Mutations in a nanobody modelled against a PEGA domain-containing protein

The target was the PEGA domain-containing protein of Hydrogenovibrio sp. SC-1: MKLNYFLVFFVALNILGCGGKNDTEPGGLDCTTSVYPGIAVYVFDQETDSPISCGATVVIGNGSFTETVTEVNLYDGFEGNCINFGALEGMVGKGSYTVIVSKVGYQDYVATDVEVVEGYCGVITTDVEVYLSK

The starting nanobody, numbered sequentially along its chain, was: QVQLAESGGGLVQAGGSLRLSCAASGRISDAYTMGWFRQAPGKERDFVAGIFMSSGNTYYADSVKGRFTITRDNYKNTLYLQMDSLKPEDTAVYYCKGVFSGDGYNGREDVWGQGTLVTVSS

All structures and effects described here were computed predictions, and none was confirmed by experiment.

Design 1 introduced N57G/G107D/R108I into the starting nanobody, which served as the initial reference. In CDR2, Asn57 had hydrogen-bonded to the backbone of target Asp49. In CDR3, Gly107 had formed a backbone hydrogen bond with target Thr125, while Arg108 touched that threonine, hydrogen-bonded to Tyr42 and formed a salt bridge with Glu89. Predicted binding was greatly weakened. No reliable pose emerged, and the three mutations could not be judged separately.

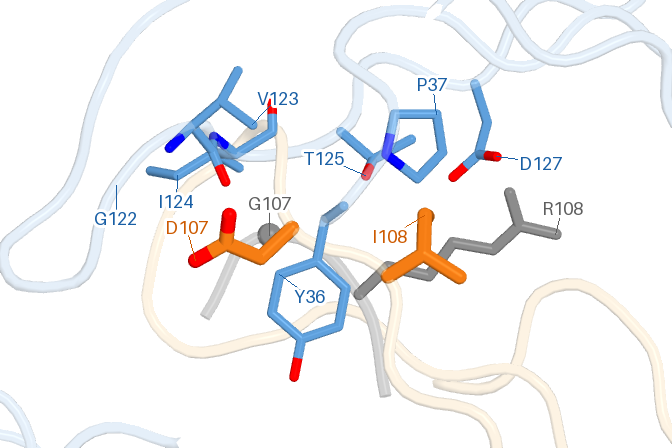
R108I and G107D, overlaid on the earlier pose, are shown near target Tyr36, Thr125 and Asp127, with old side chains gray, new ones orange and target residues blue. Only one of the repeated predictions is pictured each time, with dashes for its possible hydrogen bonds; the description keeps to bonds found in a majority of the models.

Design 2 made R108S alone, replacing the arginine that reached target Tyr42, Glu89 and Thr125. The variant was predicted to be a much weaker binder than the reference, and its placement was uncertain. Serine probably lacked both the reach and the positive charge to engage this acidic site.

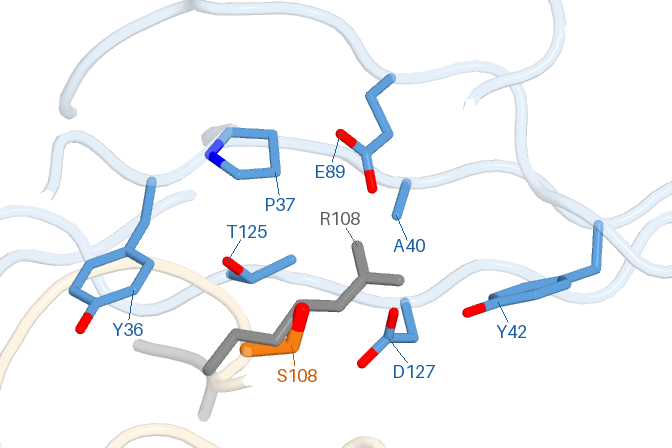
R108S is overlaid on the earlier pose near target Tyr42, Glu89 and Thr125.

Design 3, R108Y, put an aromatic ring in place of the same salt-bridging arginine. For predicted binding, the mutation was detrimental, though less so than serine. The pose was again unresolved. Bulk and a hydroxyl group apparently could not substitute for the charged guanidinium group.

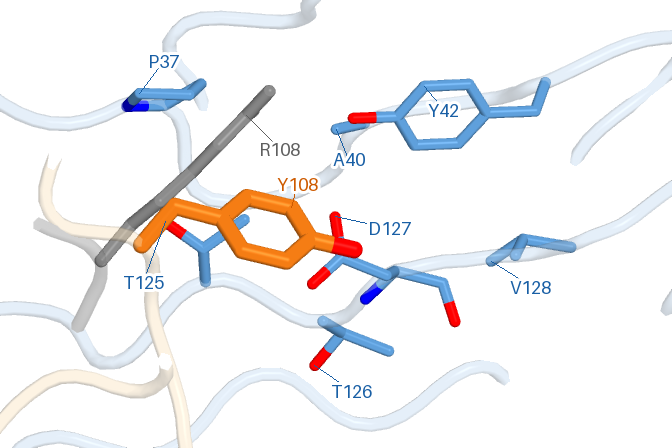
R108Y is overlaid on the earlier pose near target Tyr42, Thr125 and Asp127.

Design 4, N57F, replaced the CDR2 asparagine bonded to the backbone of target Asp49. Modelled binding fell far below that of the reference, with no dependable pose. Phenylalanine could not keep the hydrogen bond, and its large, rigid ring may have fitted the site poorly.

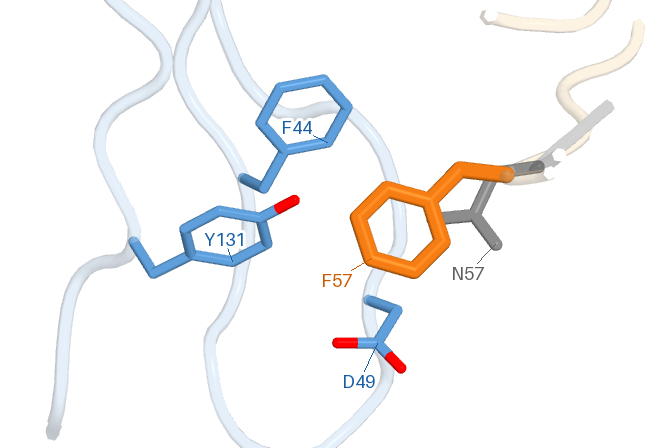
N57F is shown with target Phe44, Asp49 and Tyr131.

Design 5, G50W, altered a CDR2 glycine that only grazed target Phe85. The variant was expected to bind far more weakly and could not be placed with confidence. The glycine probably left room for Phe85 that an indole ring would take away.

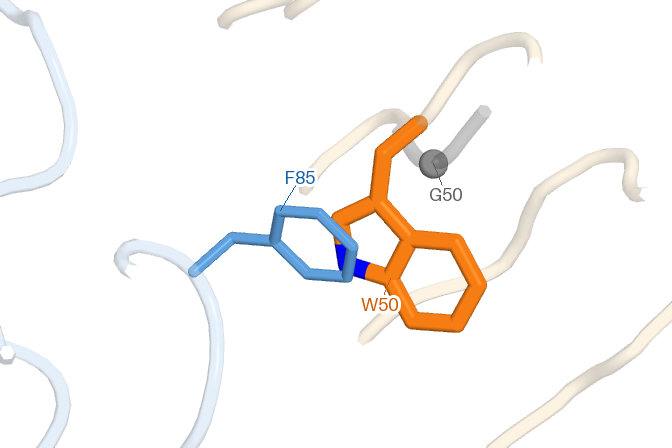
G50W is shown with target Phe85.

Design 6, M53W, changed a CDR2 methionine with no persistent target contact. The mutation was predicted to be beneficial, and this design became the reference. Trp53 also made no lasting contact, although framework Glu44 gained a hydrogen bond to target Asn81. The contacts at position 53 did not explain the gain, which may have been indirect.

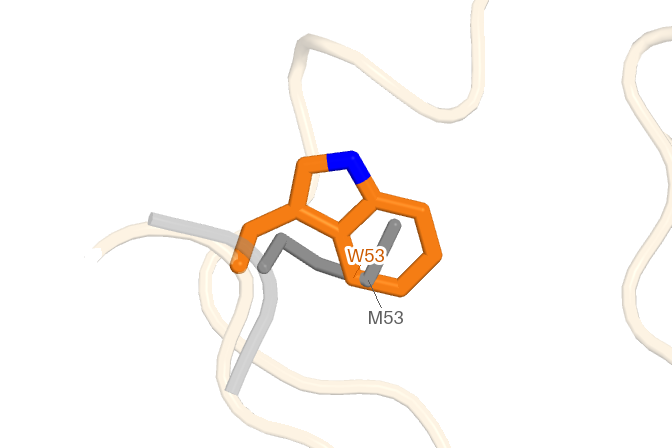
M53W is shown with the old binder overlaid on the new pose and no target residue close enough to draw.

Design 7 added Y105L in CDR3, where the tyrosine had rested against target Pro26 and Leu29. Predicted binding was essentially unchanged, and the mutation was not retained. Leucine kept only the Leu29 contact, suggesting that the aromatic ring contributed little.

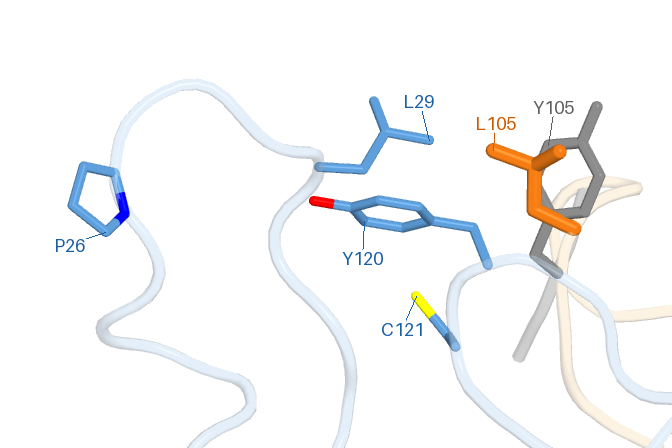
Y105L is shown with target Pro26, Leu29, Tyr120 and Cys121.

Design 8 combined K97R/G107I/R108I in CDR3. In the reference, Lys97 lay against target Tyr75 and Gly107 brushed Tyr36. Arg108 touched target Tyr36, Pro37 and Thr125, hydrogen-bonded to Tyr42, and formed salt bridges with Glu89 and Asp127. The variant was computed to be a much weaker binder, with no trustworthy pose. Loss of the arginine was a plausible cause, given designs 2 and 3, but the other mutations may have contributed.

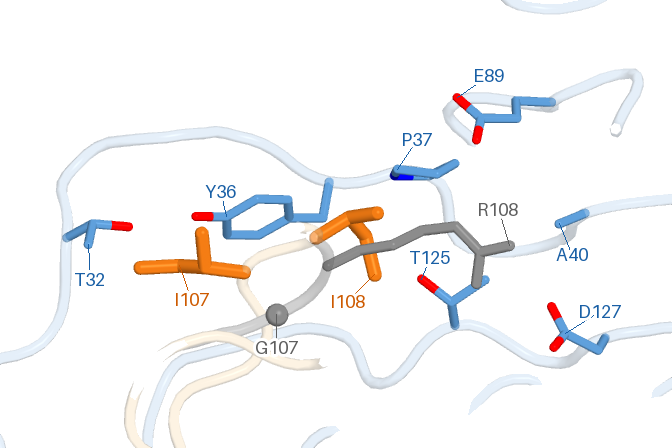
R108I and G107I are overlaid on the earlier pose near target Tyr36, Glu89, Thr125 and Asp127.

Design 9, Y32P, replaced a CDR1 tyrosine that leaned against target Asp127. The mutation was detrimental to modelled binding. Proline still touched Asp127, so the contacts offered little explanation, although its short ring may have covered less surface or constrained the loop.

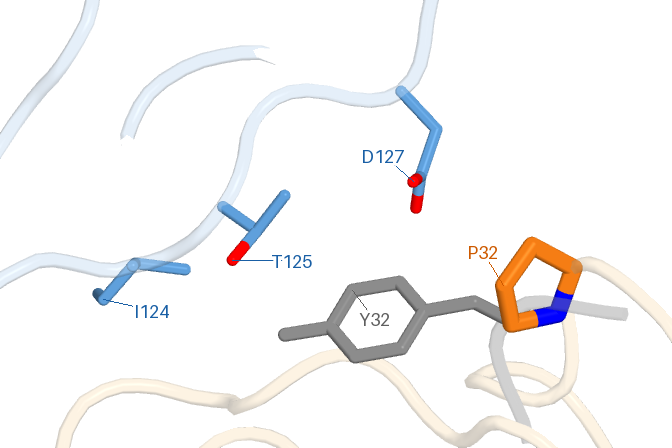
Y32P is shown with target Ile124, Thr125 and Asp127.

Design 10, Y32D, placed a carboxylate at the same position beside target Asp127. Predicted binding was weakened relative to the reference. Asp32 stayed in contact with Asp127, bringing two negative charges together, and repulsion was the likely cost. Binder Arg108 also traded its hydrogen bond to target Tyr42 for one to Thr125, and framework Trp112 lost contact with target Tyr75.

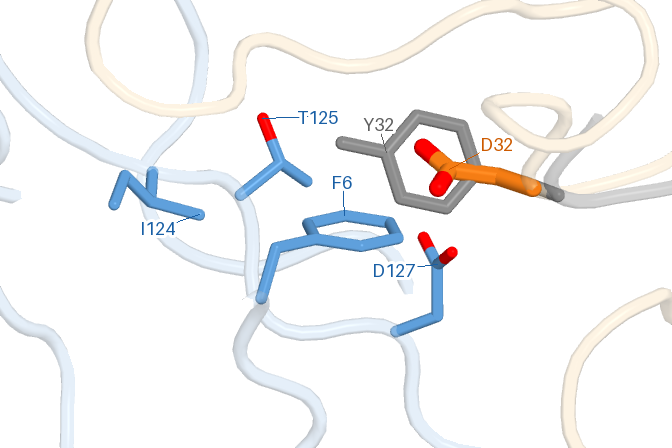
Y32D is shown with target Ile124, Thr125 and Asp127.

Design 11, F52N, replaced a CDR2 phenylalanine nestled among target Tyr42, Phe44, Phe85 and Glu129. The variant was predicted to bind far more weakly, and no settled pose was found. A small polar amide was probably a poor match for this largely aromatic patch.

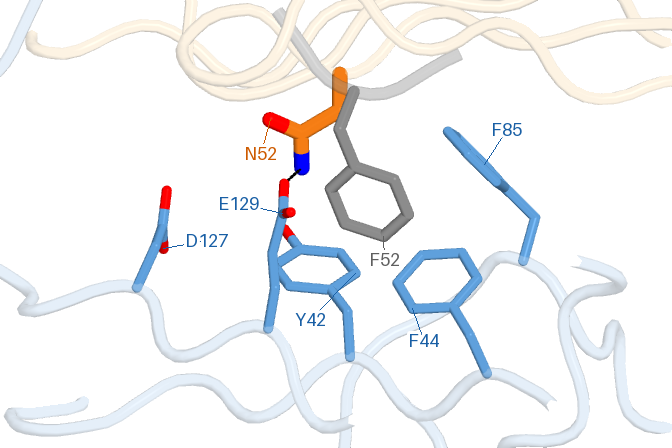
F52N is shown with target Tyr42, Phe44, Phe85 and Glu129.

Design 12, N57I, returned to the CDR2 asparagine, which in the current reference hydrogen-bonded to target Glu129. The mutation was highly beneficial to predicted binding and joined M53W in a new reference. Ile57 settled against target Phe44, Asp49 and Pro51, and the pose shifted. Binder Tyr32 gained contact with target Tyr42 and Glu129, hydrogen-bonding to the latter, while framework Phe37, Glu44 and Arg45 lost their respective contacts with target Ile83, Asn81 and Phe78. A compact, branched hydrophobic side chain apparently suited a site that had not accommodated phenylalanine.

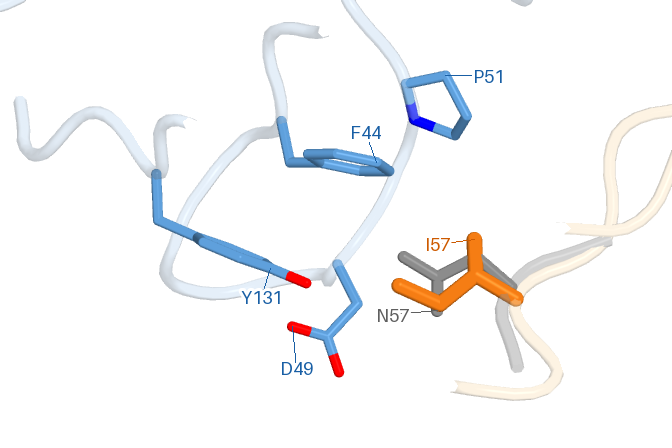
N57I is shown near target Phe44, Asp49 and Pro51, with the old binder overlaid on the new pose.

Design 13, Y105F, removed the hydroxyl from the CDR3 tyrosine, which now lay against target Tyr120. Computed binding was about the same, and the reference was kept. Phe105 touched target Tyr120 and Cys121 and formed a backbone hydrogen bond with the latter. As with leucine, the result suggested some freedom in the choice of hydrophobic side chain here.

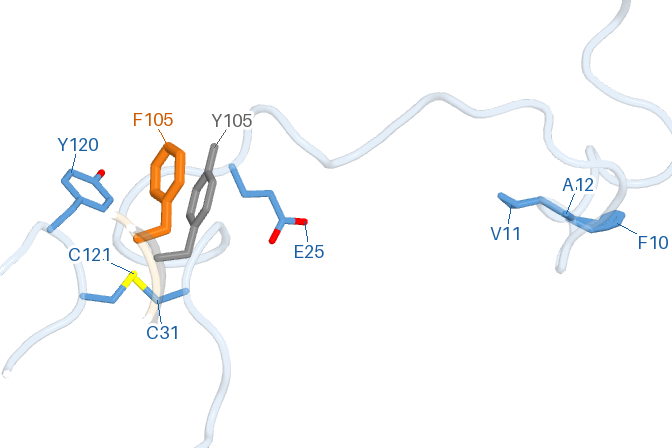
Y105F is shown with target Cys31, Tyr120 and Cys121.

Design 14 combined T33W/Y59I/Y105M. In CDR1, Thr33 had touched target Tyr42 and Phe85. In CDR2, Tyr59 had spanned target Pro51, Ile83, Asn84 and Phe85 and hydrogen-bonded to Asn84, while CDR3 Tyr105 met target Tyr120. The variant was predicted to be a far weaker binder, and its position was indeterminate. Since position 105 had tolerated other changes, crowding at 33 or lost contacts at 59 seemed likelier causes, though neither was tested alone.

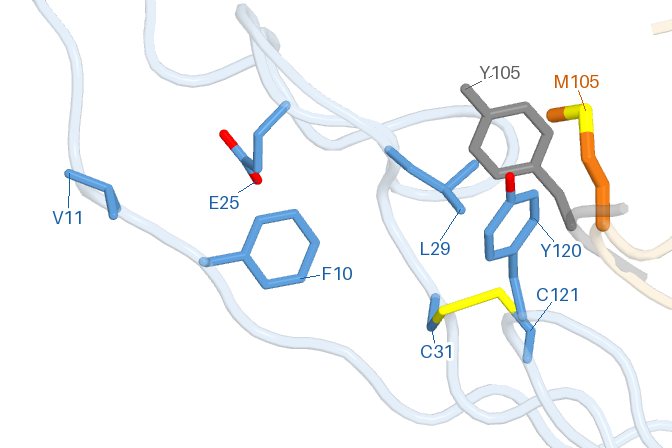
Y105M is shown with target Leu29, Tyr120 and Cys121.

Design 15 comprised G50F/F52R/G104Y. Gly50 had skimmed target Phe85, Phe52 had contacted target Tyr42, Phe44 and Phe85, and CDR3 Gly104 had formed a backbone hydrogen bond with target Tyr120. The combination was strongly detrimental to predicted binding. In a shifted pose, Phe50 pressed against target Phe85, and Arg52 touched Phe44 and Glu129 and hydrogen-bonded to Tyr131. Tyr104 kept the backbone bond and lay against target Gly119 and Tyr120. Binder Asp110 reached target Tyr75, but binder Thr33, Arg45 and Phe47 lost their respective interactions with Tyr42, Tyr75 and Leu74. The new contacts apparently failed to offset the disturbed fit, and no single mutation could be blamed.

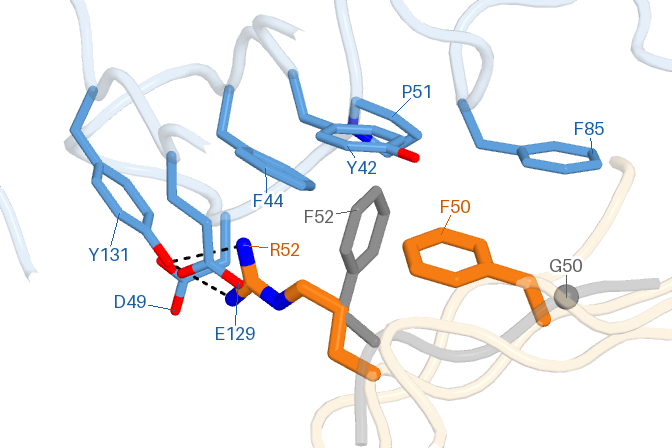
F52R and G50F are shown with target Tyr42, Phe44, Phe85, Glu129 and Tyr131.

Design 16, G50Y, changed only the glycine at the edge of target Phe85. Modelled binding was greatly weakened, and no credible pose resulted. Every aromatic residue tried here had fared badly, alone or in combination, consistent with a shortage of space.

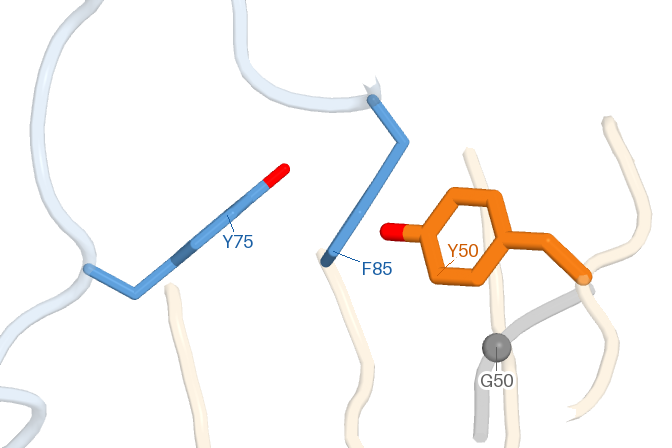
G50Y is shown with target Tyr75 and Phe85.

Design 17 introduced Y32K/S54K/S55T. Tyr32 had contacted target Tyr42, Asp127 and Glu129, with a hydrogen bond to the glutamate, whereas Ser54 and Ser55 in CDR2 had no consistent partners. The variant was predicted to be a stronger binder and became the reference. Lys32 remained against target Tyr42 and Asp127 and formed a salt bridge with Glu129. Lys54 had no stable contact, and Thr55 lightly touched target Tyr131. Binder Lys97 gained a hydrogen bond to the backbone of target Leu74, while Arg108 lost its salt bridge with Asp127. Added positive charge plausibly suited this acidic surface, in keeping with the penalty for Y32D, but the mutations were not separated.

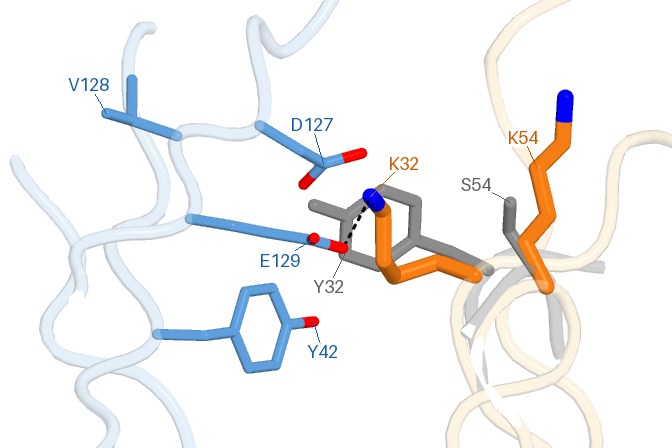
Y32K and S54K are shown with target Tyr42, Asp127 and Glu129.

Design 17 was the best overall, with a confidently modelled interface and far stronger predicted binding than the starting nanobody. It carried Y32K/M53W/S54K/S55T/N57I, giving the sequence: QVQLAESGGGLVQAGGSLRLSCAASGRISDAKTMGWFRQAPGKERDFVAGIFWKTGITYYADSVKGRFTITRDNYKNTLYLQMDSLKPEDTAVYYCKGVFSGDGYNGREDVWGQGTLVTVSS

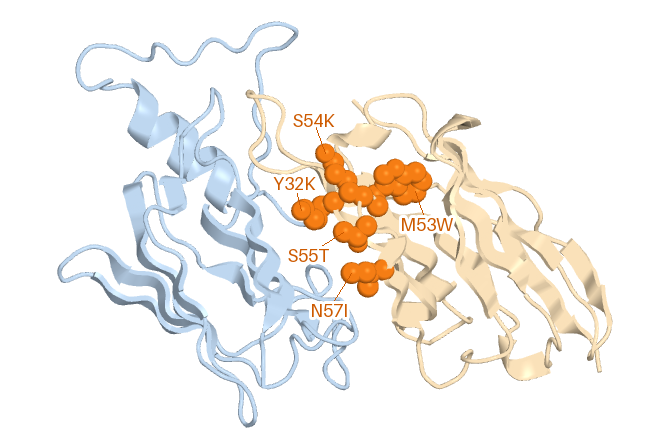
The final complex is shown with the target pale blue, the binder pale orange and side chains that differ from the start as orange spheres.

Overall, the predictions favored a binder that covered the target's aromatic patch of Tyr42, Phe44 and Phe85 and offered positive charge to the acidic residues nearby. The preferred binder residues were phenylalanine at 52, compact hydrophobic isoleucine at 57, glycine at 50 and arginine at 108, facing target Tyr42 and Glu89. Lysine at 32, facing target Glu129, was favored as part of a combination, and tryptophan at 53 helped without a direct contact.

Binder Thr33 and Tyr59, framework contacts with target Leu74 and Tyr75, and CDR3 backbone bonds to target Tyr120, Cys121 and Thr125 also supported the modelled interface, although their individual contributions were not established. Binder position 105 accepted tyrosine, phenylalanine or leucine. The predictions argued against aromatic bulk at 50, phenylalanine at 57, aspartate or proline at 32, and giving up either Phe52 or Arg108.